Minibinder variants against an archaeal thioredoxin

Target, thioredoxin from Archaea: MTGNDIVPELTNGEFETFSKEGTIFLDFFAEWCMPCTMMDPIIDELSEEFKEKIKFGKINVDENTKIAQKFEVCSIPTFLLIRDSKVLERFSGATNQEELREVLKKHL

Starting binder: SPEEEYYPREIERLKDKAERVAKKSGLTARQRRNAELAYDIGKRYLEYRKQGLPRMSPEDAIAISERFLAGL

Co-folded model of the target and the binder:
């Protein structure tokens, strides 16, 4: 897995199983995307903080166009918080860690 | 309207500036690399926009390009 075991990179098939239950946080990225890479340590830290409540995953948009299209991801990075097949929150662009943390807390 | 096209126009302006800076004599290696990176950011953004592909957010593309070109 790319990154750590808590923030796995998901393919189309893995996404369906990953997203069936619970609250999930998706990090849409591409390898050429500098602000996406700069967010990695922030997302890794949040994934550890919320690991008992929220499942974290990464989606490479160059390799998983169907998932990106399904969620209408047009810019990266994009972060989605999803529960029960509903998008609860959407963030586009590099985002402040504290802002992300507060939103995740609201949806616990 | 001009506002509907602001982001692509500003990104193209920064890409064109980056291209000109990258060709200057007298740059340090770091300055030249930064200019080349700013050029690449703009080029990819505009190409991906044309193809309807996911791309760097325009705010990030502008902010990073401006940082790379600062003082040049």
């Amino acid at each position: 897995m790319t990154g750590n075991d808590i923030v796995p990179e998901l393919t189309n098939g893995e996404f369906e199983t990953f997203s069936k239950e619970g609250t999930i946080f998706l990090d849409f990225f591409a390898e050429w995307c500098m602000p996406c890479t700069m967010m990695d340590p922030i997302i890794d830290e949040l994934s550890e903080e919320f690991k008992e409540k929220i499942k974290f995953g990464k989606i490479n948009v160059d390799e998983n166009t169907k998932i990106a299209q399904k969620f209408e991801v047009c810019s990266i990075p994009t972060f989605l918080l999803i529960r029960d097949s509903k998008v609860l929150e959407r963030f586009s662009g590099a985002t402040n860690q504290e802002e992300l943390r507060e939103v995740l807390k609201k949806h616990l | 309207s001009p506002e509907e096209e602001y982001y692509p126009r500003e990104i193209e302006r920064l890409k064109d500036k980056a291209e000109r800076v990258a060709k200057k004599s007298g740059l340090t290696a770091r300055q030249r690399r930064n200019a080349e990176l700013a050029y690449d950011i703009g080029k990819r953004y505009l190409e991906y926009r044309k193809q309807g592909l996911p791309r760097m957010s325009p705010e990030d593309a502008i902010a990073i390009s401006e940082r790379f070109l600062a003082g040049l």

Every structure and binding outcome here was computed, and nothing was measured.

1. M56F made predicted binding much weaker than that of the starting binder. Met56, in a binder loop, had rested against the target's Pro35, but with phenylalanine there the binder could not be placed reliably. A rigid ring may fit poorly where a flexible chain had sat. The starting binder remained the working design.

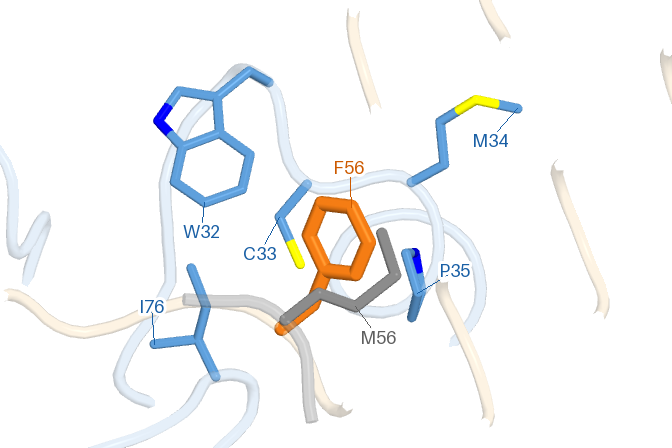
M56F beside target Trp32, Cys33, Met34, Pro35 and Ile76, with the old side chain gray, the new one orange and target residues blue. In every panel, a dashed line is a polar contact in that particular model; some don't hold up in repeat predictions, and the text doesn't count them.

2. D60M came out far behind in the prediction and was dropped. Asp60, on the binder's third helix, had touched target Pro35 and hydrogen-bonded to the backbone of target Ala94. The mutant had no dependable docked position, perhaps because methionine is a poor substitute for a carboxylate as a hydrogen-bond acceptor.

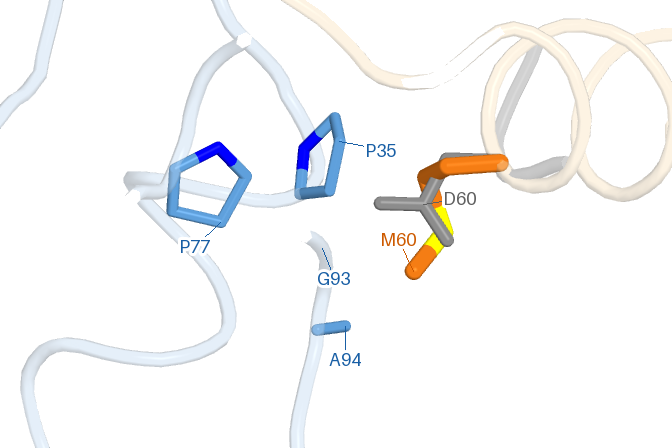
D60M laid onto the earlier design's pose, with target Pro35, Pro77, Gly93 and Ala94.

3. D60S sharply reduced predicted binding, and the working design stayed as it was. The model again settled on no clear complex. Serine can form hydrogen bonds, but it is uncharged and may be too short to reach the target's Ala94 backbone as aspartate had.

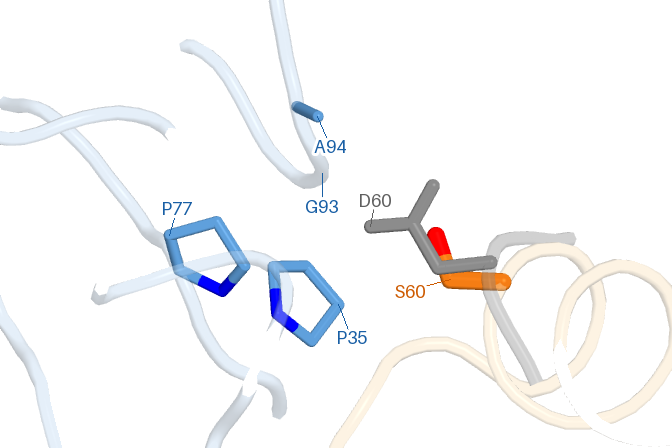
D60S near target Pro35, Pro77, Gly93 and Ala94.

4. S57D was predicted to improve binding greatly. Ser57, in the binder loop, had made a main-chain hydrogen bond with the backbone of target Ile76. Aspartate kept it, added a hydrogen bond to target Ser92 and settled against target Gly93. The longer side chain, a good acceptor, probably reached a partner that serine could not. This mutant became the working design.

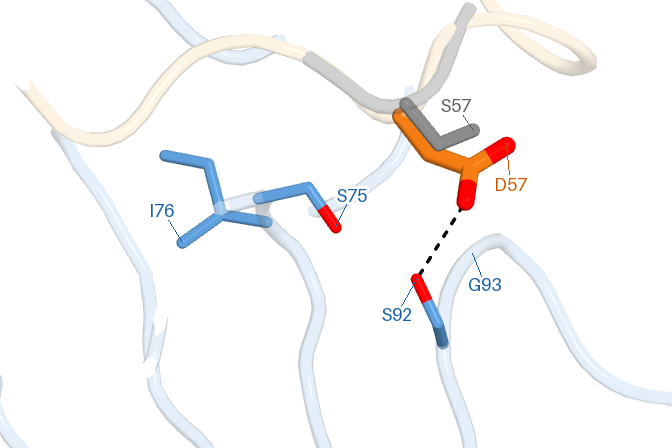
S57D with target Ser75, Ile76, Ser92 and Gly93.

5. R44N left the binder much less likely to bind, by the model, and was not kept. Arg44, on the binder's second helix, had lain against target Trp32, whereas asparagine found no lasting contact with the target. A long, positively charged side chain suits the face of an indole ring, and asparagine offers neither the reach nor the charge.

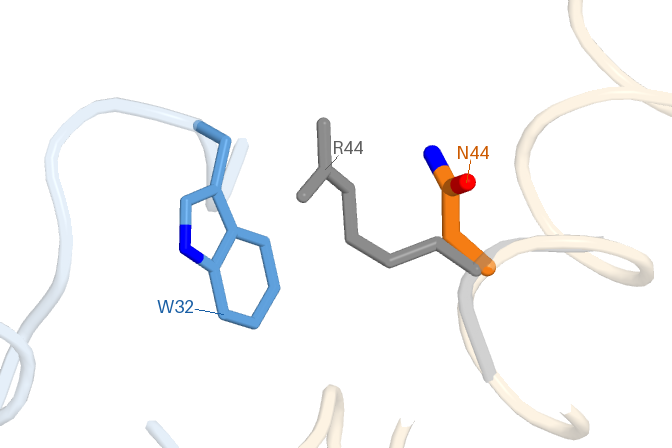
R44N and target Trp32.

6. P54W was predicted to impair binding severely and was set aside. The binder's loop residue Pro54 had sat against target Val61, and the mutant's placement was uncertain. Tryptophan may have been too bulky for this spot, or the loop may have needed proline's stiffness.

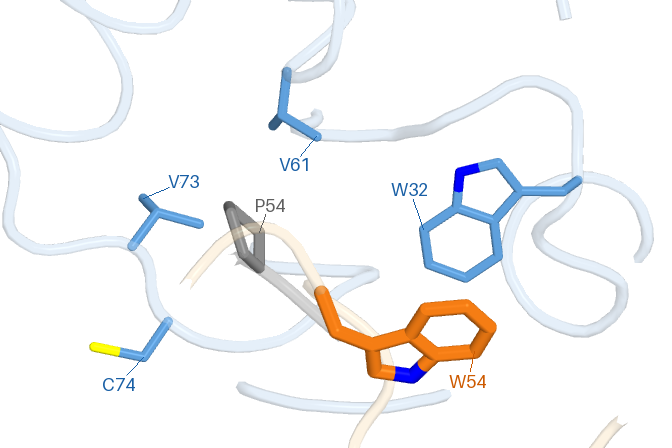
P54W overlaid on the earlier design's pose, with target Trp32, Val61, Val73 and Cys74.

7. R44L gave far weaker predicted binding, so Arg44 stayed. Where arginine had met target Trp32, the leucine mutant yielded no trustworthy complex. Taken with R44N, this suggested that neither polarity nor hydrophobicity was enough in a shorter, neutral side chain.

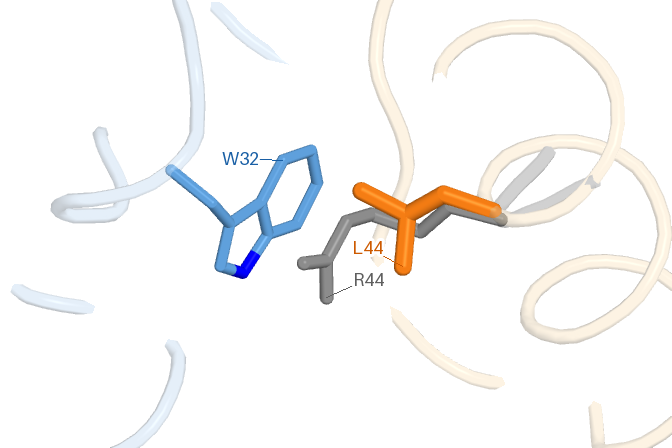
R44L placed on the earlier design's pose, next to target Trp32.

8. D60A reduced predicted binding and was discarded. In the working design, Asp60 touched target Pro35, Gly93 and Ala94 and hydrogen-bonded to the Ala94 backbone. Alanine retained only the Pro35 contact. Binder Asp57 also lost its hydrogen bond to target Ser92, and a new contact between binder Ile64 and target Met34 did not make up the difference. Asp60 may therefore help hold the neighbouring loop in position.

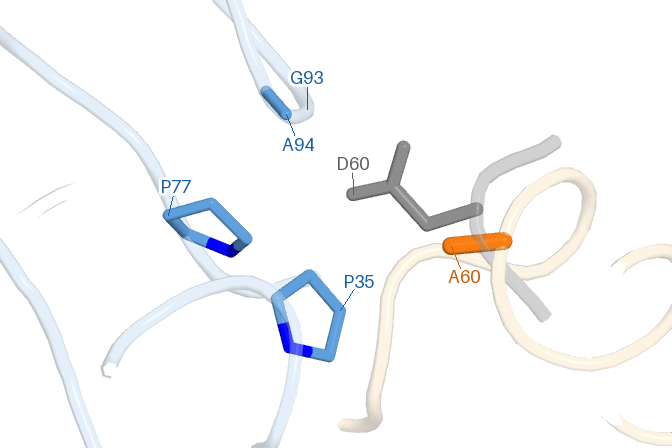
D60A among target Pro35, Pro77, Gly93 and Ala94.

9. M56F, now made alongside Asp57, came out far behind the working design in the prediction. Methionine had touched target Pro35, while phenylalanine reached target Trp32 and Cys33 as well. The broader contact did not explain the loss, though the result agreed with the first mutant. Met56 was retained.

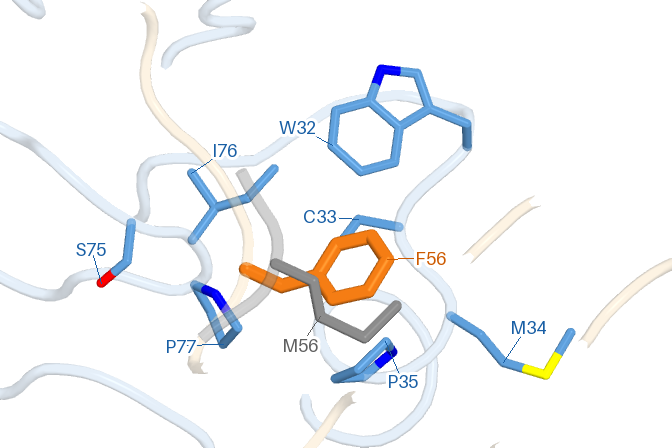
M56F with target Trp32, Cys33, Met34, Pro35, Ser75, Ile76 and Pro77.

10. L53A greatly weakened predicted binding and was not carried forward. Leu53, in the binder loop, had only grazed target Cys74, yet the alanine mutant could not be docked with confidence. So faint a contact hardly accounted for the result, and leucine may instead support the loop's own shape.

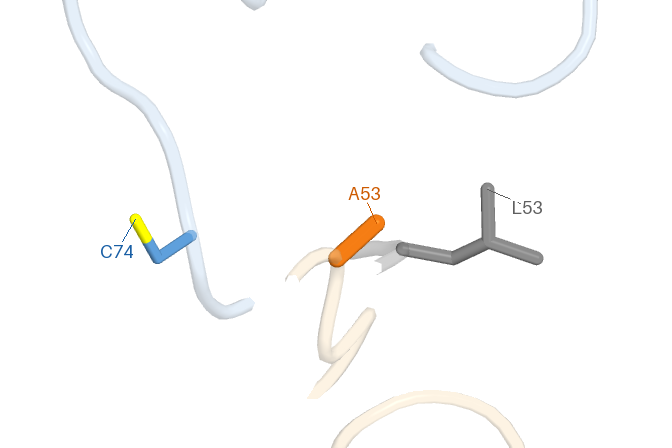
L53A laid onto the earlier design's pose, near target Cys74.

11. L53F made binding far less likely, by the model, and Leu53 stayed. Leucine's glancing contact with target Cys74 again gave way to an ill-defined complex. With both a smaller and a larger side chain disfavored, the position seemed to depend on leucine's particular size and shape.

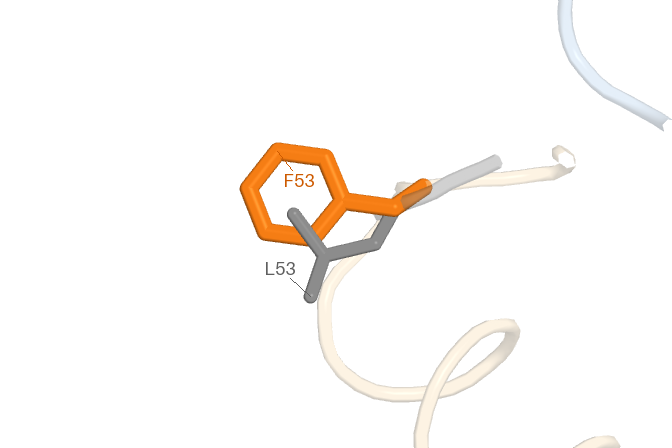
L53F overlaid on the earlier design's pose, with no target residue close enough to draw.

12. Y48R made predicted binding stronger. Tyr48, on the binder's second helix, had leaned on target Trp32. Arginine preserved that contact and added a salt bridge with target Asp62. The gain plausibly came from a side chain long enough to lie along the ring while presenting a positive charge to the nearby carboxylate. The working design now carried S57D+Y48R.

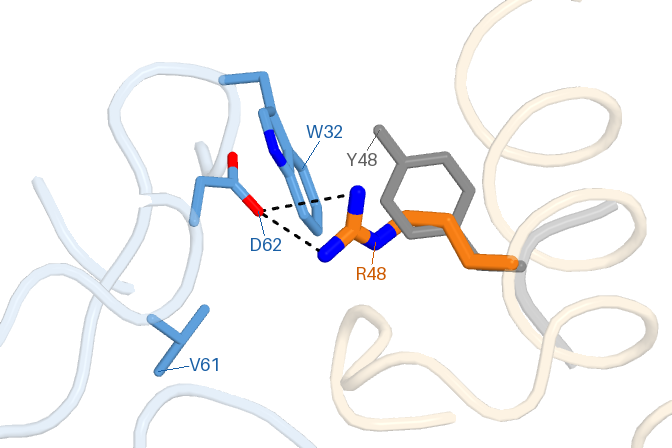
Y48R with target Trp32, Val61 and Asp62.

13. F68Y was predicted to impair binding and was left out. Phe68, on the binder's third helix, had nestled against target Met34, which tyrosine only brushed. The added hydroxyl is costly to bury and may have shifted the ring away from its nonpolar partner.

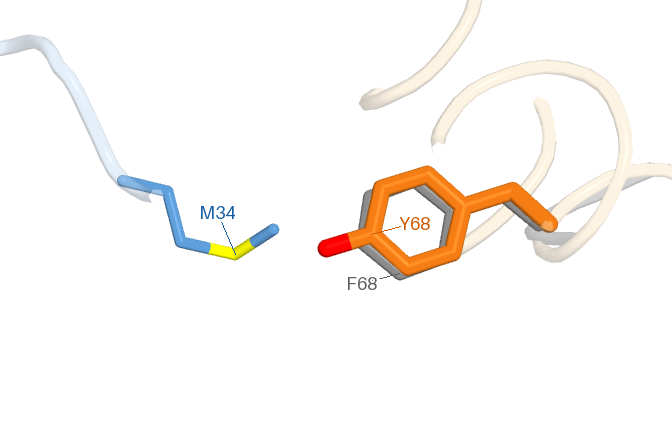
F68Y beside target Met34.

14. I64L left predicted binding essentially unchanged. Ile64, also on the binder's third helix, had contacted target Pro35, and leucine touched both Pro35 and Met34. These hydrophobic side chains of equal size appeared interchangeable, with no evident benefit from the added contact. The working design kept Ile64.

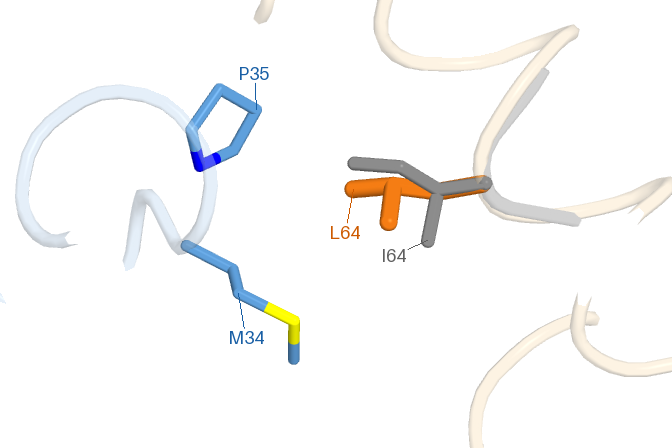
I64L with target Met34 and Pro35.

15. R44K came out about level in the prediction, and the swap was not adopted. Lysine lay against target Trp32 as arginine had. Set beside the asparagine and leucine mutants, this suggested that binder position 44 needed length and positive charge, possibly for a cation–π interaction, and that either basic residue could supply them.

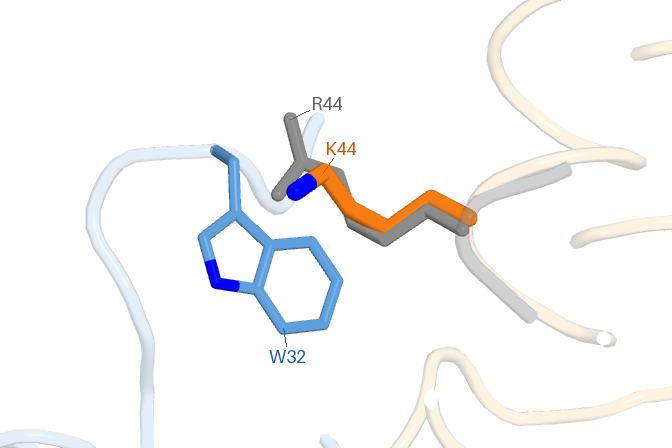
R44K next to target Trp32.

16. D60V strongly reduced predicted binding, and Asp60 was kept. Valine still touched target Pro35 and Gly93 but gave up both the contact and the backbone hydrogen bond with target Ala94. As with alanine, the bond from binder Asp57 to target Ser92 also disappeared. Nonpolar contact apparently could not replace the carboxylate's anchoring role.

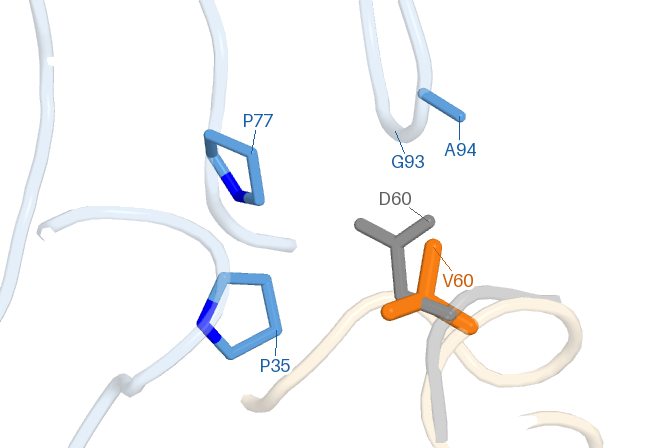
D60V near target Pro35, Pro77, Gly93 and Ala94.

The best design overall carried S57D+Y48R. Its predicted binding was much stronger than that of the starting binder, and its interface was modelled with confidence.

Final binder: SPEEEYYPREIERLKDKAERVAKKSGLTARQRRNAELAYDIGKRYLERRKQGLPRMDPEDAIAISERFLAGL

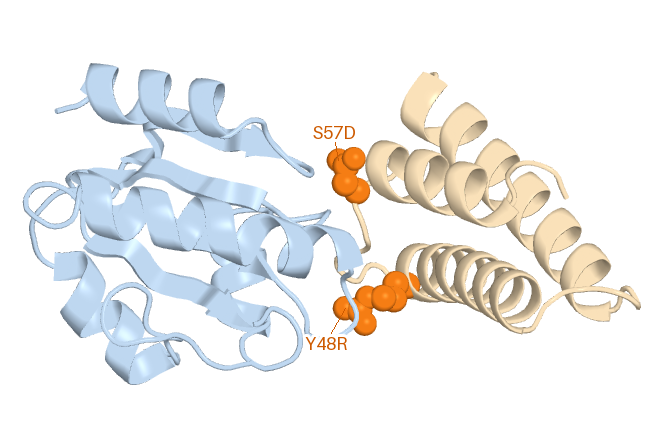
The whole final complex, with the target pale blue, the binder pale orange and the side chains that differ from the start as orange spheres.

Against this thioredoxin, the predictions favor a binder loop that pairs with the target's backbone, through main-chain hydrogen bonds from Arg55 to target Cys74 and Ile76 and from Asp57 to target Ile76. They favor aspartate at both binder positions 57 and 60, the former reaching target Ser92 and the latter the backbone of target Ala94. Around target Trp32 they favor long, positive side chains: arginine or lysine at binder position 44, and arginine at 48, where it also pairs with target Asp62.

Nonpolar binder residues complete the modelled interface, with Pro54 against target Val61, Met56 and either isoleucine or leucine at 64 against target Pro35, and Phe68 against target Met34. In the binder, the predictions argue against large aromatic rings at 53, 54 or 56, shorter neutral residues at 44, a hydroxyl on the ring at 68, and any of the tested replacements for Asp60. They also favor leaving Leu53 intact, however little of the target it touches.